Editing a minibinder against RNA polymerase subunit Rpo11

The surface covered by the binder was a largely helical face of Rpo11, a DNA-directed RNA polymerase subunit from Candidatus Micrarchaeota, together with the strands beside it. Nothing here was made or measured; all structures and binding effects were computed.

Target sequence: MEVKVLAKEKNVLELELEGGDRSLAQVIAERLNQEKDVDFAAYKVDHPLVSDPRLYVRTKKGDPVKLVLDTLKEIKKEVADFRKQFVEISK

Starting minibinder, 93 residues: GAINKIIRAFFKGFPSRLARHFVRRILKMLGIEDDEDELDEKDLFTKLEEFEDDDDKDDDERRKRRQKIEDSLDEFDRSLSKIEDKLEKADDS

Co-folded model of the target and the binder:
Amino acid sequence: MEVKVLAKEKNVLELELEGGDRSLAQVIAERLNQEKDVDFAAYKVDHPLVSDPRLYVRTKKGDPVKLVLDTLKEIKKEVADFRKQFVEISK
Amino acid sequence: GAINKIIRAFFKGFPSRLARHFVRRILKMLGIEDDEDELDEKDLFTKLEEFEDDDDKDDDERRKRRQKIEDSLDEFDRSLSKIEDKLEKADDS
Repeated sequence: MEVKVLAKEKNVLELELEGGDRSLAQVIAERLNQEKDVDFAAYKVDHPLVSDPRLYVRTKKGDPVKLVLDTLKEIKKEVADFRKQFVEISK
Repeated sequence: GAINKIIRAFFKGFPSRLARHFVRRILKMLGIEDDEDELDEKDLFTKLEEFEDDDDKDDDERRKRRQKIEDSLDEFDRSLSKIEDKLEKADDS
């Protein structure tokens, strides 16, 4: 997977996830929409057969890059906790 | 089935939004994902339960299913790290 920054503005960040899974963009967008400083976040796949997913976020205030980074840290922690419990139960 | 029980036990301690996405990824890895993007948690667990009607499979099949789930978690974590790395480099410039 390769990440491209399509737009980076004061309150807007748009990314393209080349070779990425649609579910990845969906989880991030849904998580961003729960943040108080996020106005709107969405994932988009223009052509399901050939397009890579895109993630768009617009903030009410604050740097969208920082807000996305903080969200990714939270998701990674939750994934690590899930993985740990899954491995322990599966033994 | 055993996989459904494991996933339900996890979801008691985790946010339901993350749980739904992981169940969808697992279903996709097991070949039972359809193209419905708005399945709720109940529908996802119903699909997983239908898959686990093979719950009497031997130990090799259970191990293969667990390995597919672990591989999916590893890929998801690597993908998150790639996004982090890209954004950290963009923020430094």

Each round applied several binder edits together to the parent sequence, the best design so far, so explanations for individual edits are inferences.

Round 1 combined A9I, H21I and F22L, and the variant was predicted to bind more tightly. In the binder's first helix, Ile9 reached target Gln85 and Ile89, where alanine had only grazed Ile89, plausibly adding buried surface. In its second helix, Ile21 still met target Val27, while Leu22 kept Val79 but lost Phe82. All three edits entered the parent sequence.

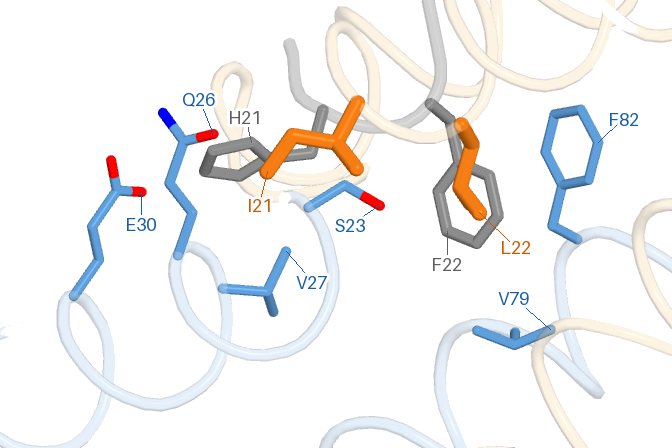
H21I and F22L near target Val27, Val79 and Phe82, with old side chains gray, new ones orange and target residues blue. Only one of the repeated predictions is pictured each time, with dashes for its possible hydrogen bonds; the description keeps to bonds found in a majority of the models.

In round 2, F10H, I69V and D77N left predicted binding about the same. Binder His10 kept target Phe82 and added contacts with Asp81 and Gln85, but Asn77 traded a salt bridge to target Lys76 for a backbone hydrogen bond. Val69 still touched target Phe86. The edits were dropped.

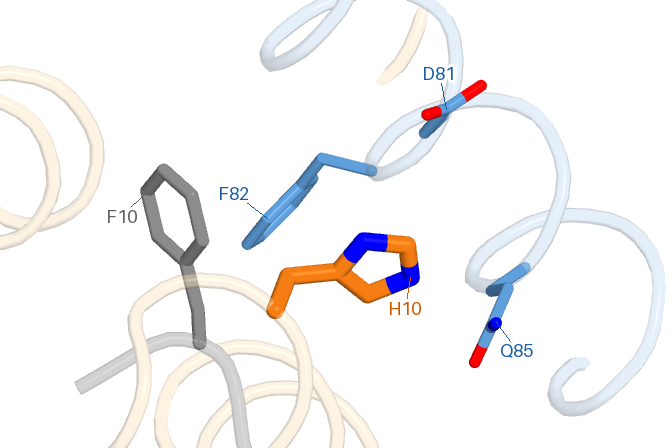
F10H near target Asp81, Phe82 and Gln85, with the old binder laid onto the new pose.

Round 3 brought R66E, L87E and E88I, all in the fourth helix, and the design was predicted to bind far more weakly. It could not be placed reliably on the target. Binder Leu87 had filled a hydrophobic pocket of target Leu13, Leu15, Val65, Val68 and Leu69, where burying a charge would be costly, although the other edits may have contributed. None was kept.

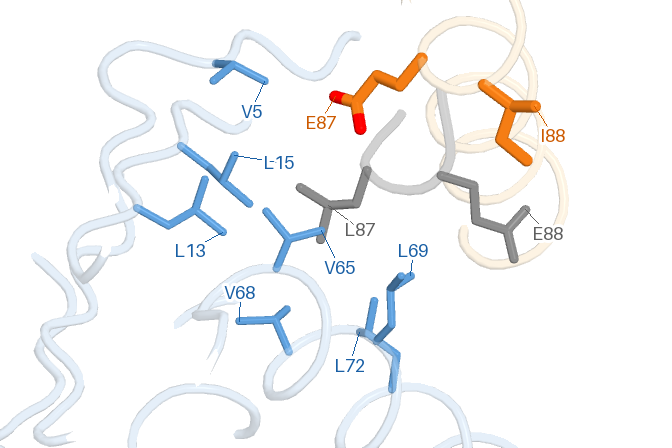
L87E and E88I near target Leu13, Leu15, Val65 and Leu69, with the variant laid onto the earlier pose.

With A2F, E84Q and K86E in round 4, predicted binding hardly moved. Binder Phe2 reached target Phe86 and Gln84 added Leu72 and Lys76, while Glu86 held target Val3 but lost Val5. The parent sequence stayed.

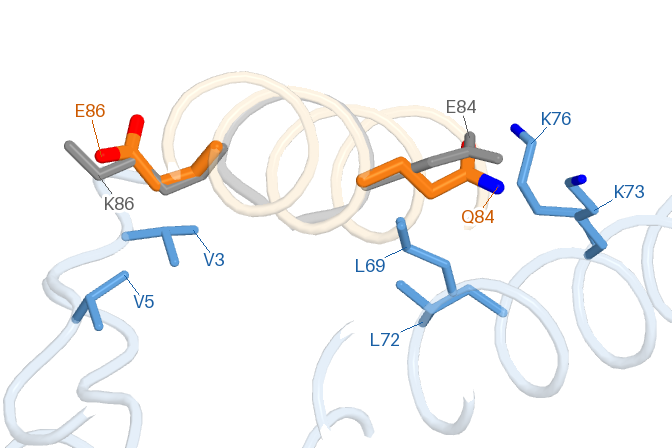
E84Q and K86E near target Val3, Val5, Leu69 and Leu72.

Round 5's variant, with L18R, K86I and L87K, was predicted to bind more weakly and was discarded. Binder Arg18 formed a salt bridge with target Glu78 but sat near the like-charged Arg31. Of the pocket residues, binder Lys87 retained only Leu69. Ile86 moved against target Leu15, Val65 and Val68, apparently without making up the loss.

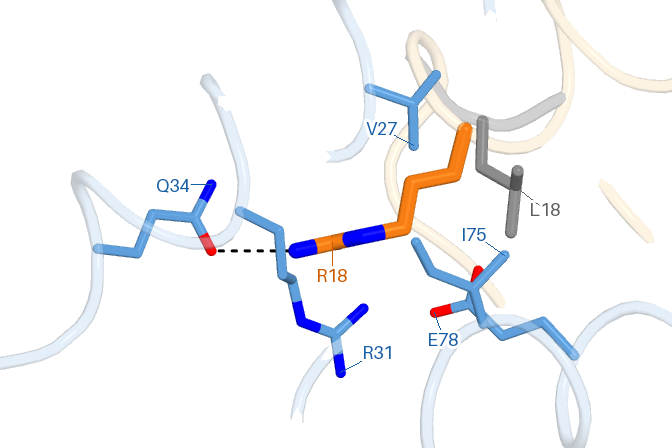
L18R near target Val27, Arg31 and Glu78.

Round 6 tried I9L, S81I and L87M, with little change in predicted binding. Flexible, nonpolar Met87 reproduced leucine's pocket contacts. Binder Leu9 exchanged target Gln85 for Phe82 and Phe86, and Ile81 lost serine's hydrogen bond to target Lys76. Nothing was carried forward.

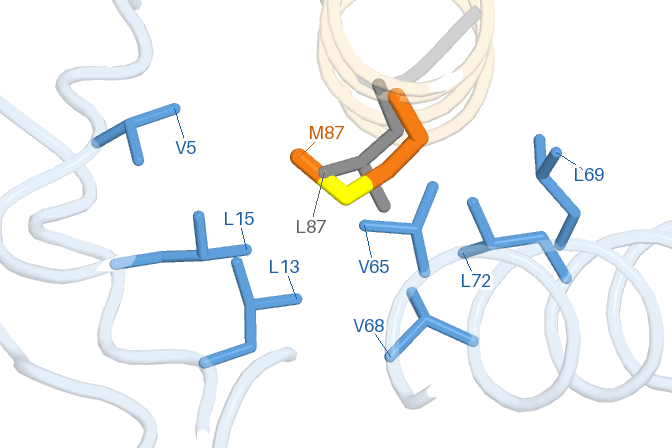
L87M near target Leu13, Leu15, Val65, Val68 and Leu69.

R17G, E36Y and L87W, in round 7, were predicted to bind about as well as the parent sequence, which remained. Binder Trp87 met the pocket residues except Val68, suggesting tolerance for bulk. Gly17 surrendered a salt bridge with target Glu30, but binder Arg20 formed one instead. Loop position 36 made no lasting contact either way.

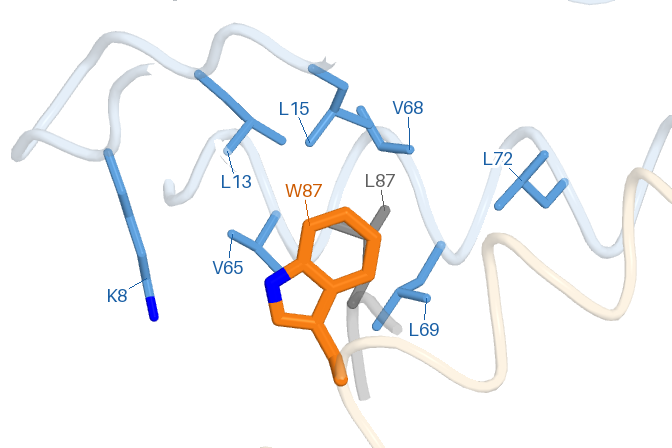
L87W near target Leu13, Leu15, Val65 and Leu69.

Round 8 introduced R17N, D37E, L73I and K82D, and tighter binding was predicted. Binder Ile73 kept leucine's contacts with target Phe82 and Arg83, Asn17 lost the Glu30 salt bridge, and Glu37 stayed unengaged. Binder Asp82 hydrogen-bonded to the backbone of target Met1, as did nearby Lys86, which also paired with target Glu2. Anchoring this end of the target may have helped. All four edits joined the parent sequence.

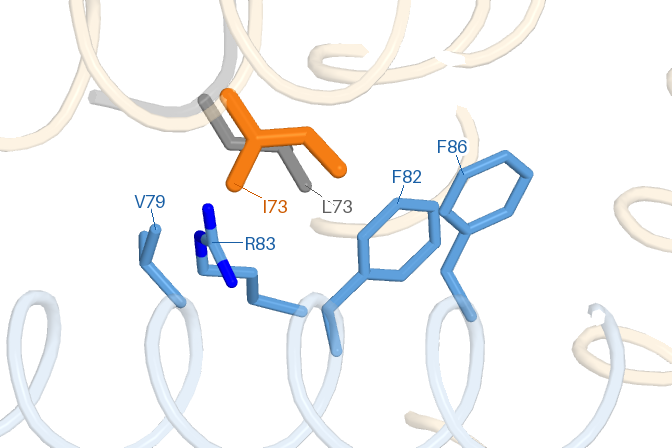
L73I near target Phe82 and Arg83.

In round 9, L18F, R24P, E70W and D74Q gave a design predicted to bind more weakly. Binder Trp70 spread over target Arg83, Phe86 and Val87, but both salt bridges to Arg83, from Glu70 and Asp74, disappeared, with Gln74 offering a hydrogen bond instead. Binder Phe18 lost target Glu78, and proline may have strained the second helix. The edits were dropped.

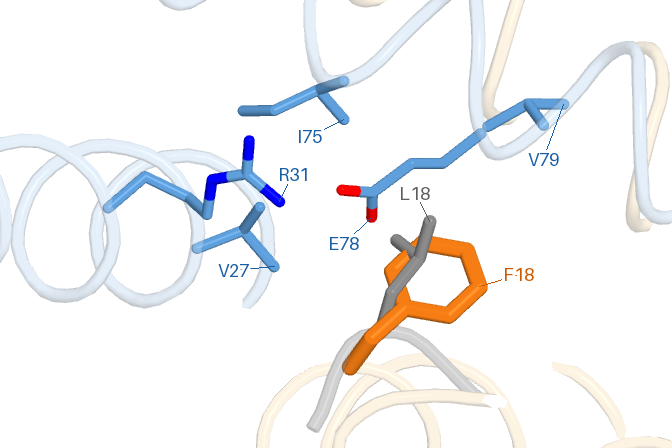
L18F near target Glu78 and Val79.

Round 10 made K12Q, L18D, I69L and D74E; the variant was predicted to bind more weakly and was set aside. Binder Leu69 and Glu74 preserved the old contacts, and position 12 had been marginal. Asp18, however, replaced packing against target Glu78 and Val79 with a negative charge beside Glu78, a likely source of repulsion.

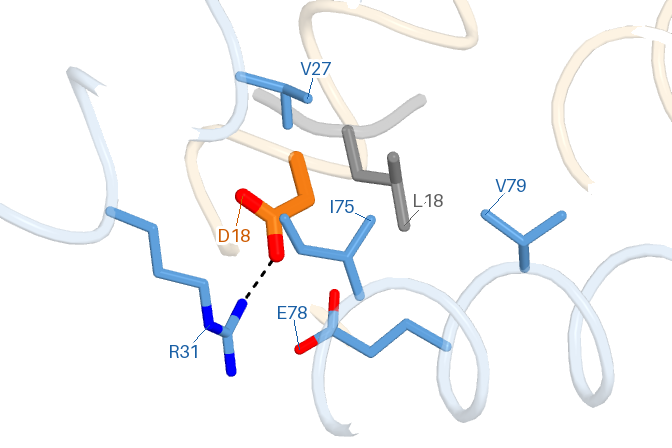
L18D near target Glu78 and Val79.

Weaker binding was predicted for L18F, K86F and E88D in round 11. Here binder Phe18 touched more of the target, adding Val27 and Ile75. But binder Phe86, despite gaining Val5, could not keep lysine's bonds to target Met1 and Glu2, and the shorter Asp88 drew back from target Leu69. Those losses may have outweighed the extra packing, and the parent sequence stood.

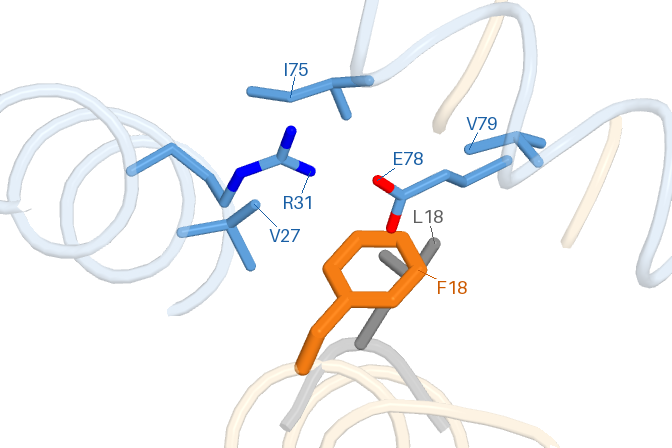
L18F near target Val27, Ile75, Glu78 and Val79.

Round 12 changed binder loops with K12W, E37Y and E38H, and predicted binding was essentially unchanged. His38 removed a negative charge near target Glu30, but none of the new side chains settled on the target. They were not retained.

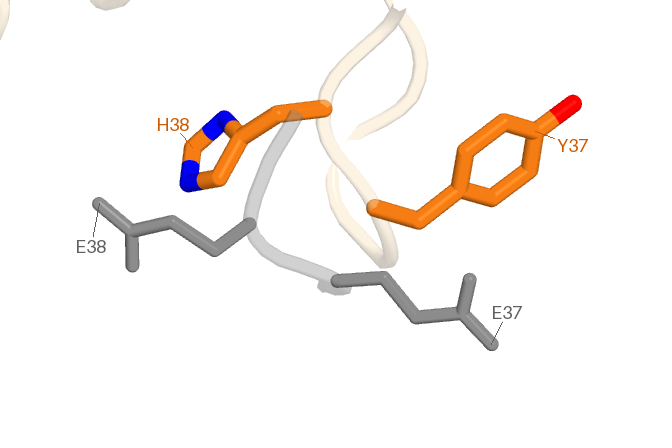
E37Y and E38H, with the old binder laid onto the new pose and no target residue close enough to draw.

The round 13 design, carrying P15Y, L18Y and L87V, was predicted to bind more weakly and was discarded. Binder Tyr18 hydrogen-bonded to target Glu78, while Tyr15 only brushed Gln34. Binder Val87 kept Leu69 but lost Leu15, Val65 and Val68, probably being too short to fill the pocket.

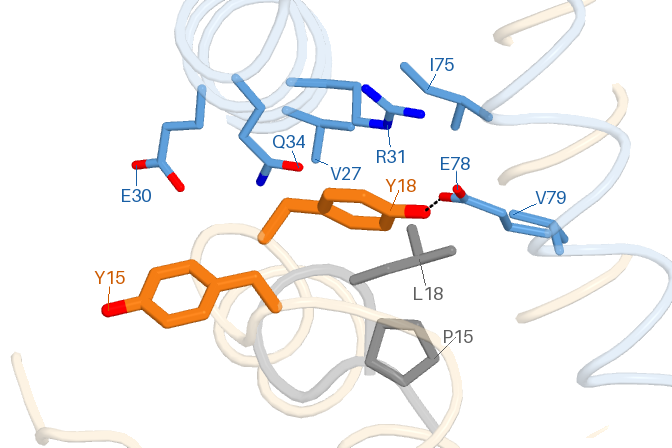
P15Y and L18Y near target Val27, Arg31, Gln34 and Glu78.

Round 14 joined R8I, F14D, E37S and L80F, with no clear shift in predicted binding. Binder Phe80 extended leucine's packing to target Val27, Ile28 and Leu72, while Asp14 gave up Glu78, Asp81 and Phe82. Positions 8 and 37 stayed peripheral. The parent sequence was unchanged.

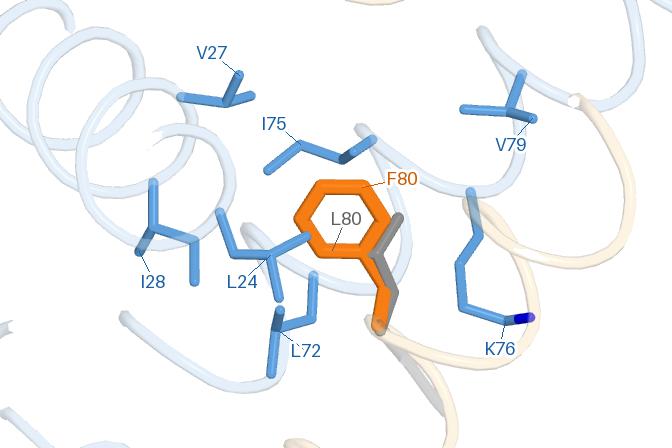
L80F near target Leu24, Val27, Ile28, Leu72 and Ile75.

After F10L, F14N and R25Y in round 15, the binder was predicted to bind more tightly. Its Leu10 met target Asp81, Phe82 and Gln85, where Phe10 had lacked stable contact in the parent sequence, while Asn14 left the surface. Binder Tyr25 replaced arginine's polar bonds to target Asp21 and Ser23 with packing. The first helix gained contacts at positions 2, 3 and 6 but lost those at 9, suggesting a better seating. The edits were carried forward.

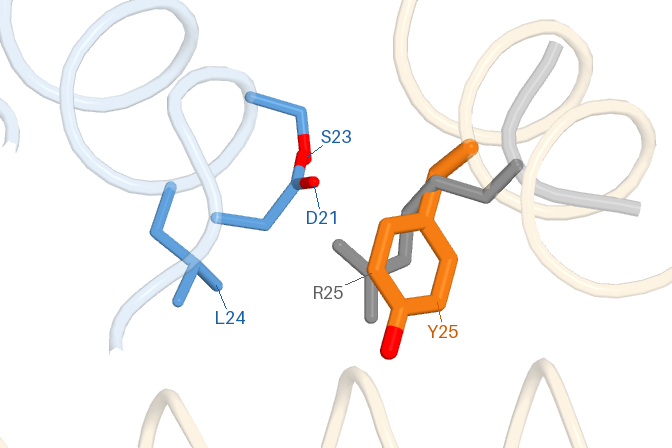
R25Y near target Asp21 and Ser23.

Round 16 applied L18N, K28R and E84N, giving a variant predicted to bind more tightly. Binder Asn18 lost target Val79 but touched Val27 and hydrogen-bonded to Glu78. Tyr18 had made such a bond too, so the bond alone was no guarantee. Binder Arg28 kept the salt bridge to target Asp21 and added a hydrogen bond to Ser23, despite lying near Arg22. Asn84 traded a salt bridge with target Lys73 for contact with Leu72. These edits were kept.

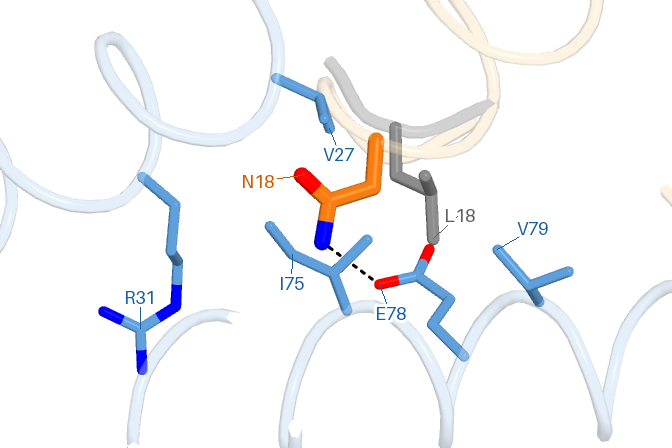
L18N near target Val27 and Glu78.

The best design combined the edits of rounds 1, 8, 15 and 16, and was predicted to bind far more tightly than the start, with a confidently modelled interface.

Final sequence: GAINKIIRILFKGNPSNNARILVRYILRMLGIEDDEEELDEKDLFTKLEEFEDDDDKDDDERRKRRQKIEDSIDEFDRSLSDINDKLEKADDS

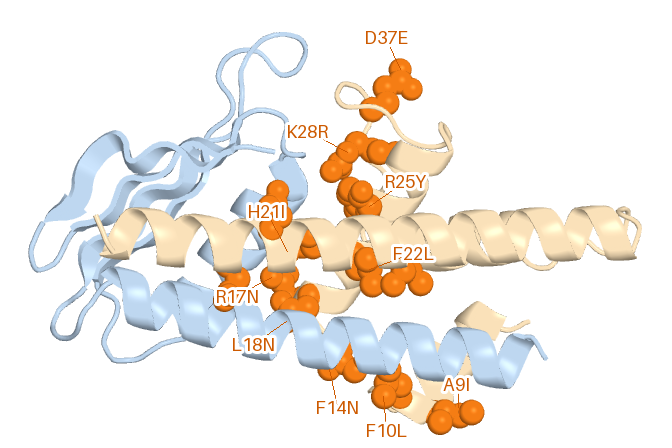
The final complex, with the target pale blue, the binder pale orange and side chains that differ from the start as orange spheres.

The predictions favored a hydrophobic core along the binder's fourth helix. Position 87 suited leucine in the pocket around target Leu15, Val65 and Leu69; methionine and tryptophan were tolerated, whereas valine and charged residues appeared only in designs predicted to bind more weakly. Nonpolar Phe76, Leu80 and Ile83 covered target Leu24 and its surroundings, while Ile6, Ile69 and Ile73 covered the patch formed by target Phe82 and Phe86.

Around that core, the predictions favored matched polar partners: acidic binder residues at 70 and 74 for target Arg83, lysine at 86 for Met1 and Glu2, and arginine at 28 for Asp21. At binder position 18, between target Arg31 and Glu78, small, neutral asparagine belonged to the best design, while charged and aromatic replacements accompanied weaker predicted binding. Bulky groups on loops that missed the target brought no predicted gain, and extra packing was best not bought at the cost of existing salt bridges to target Arg83 or Glu2.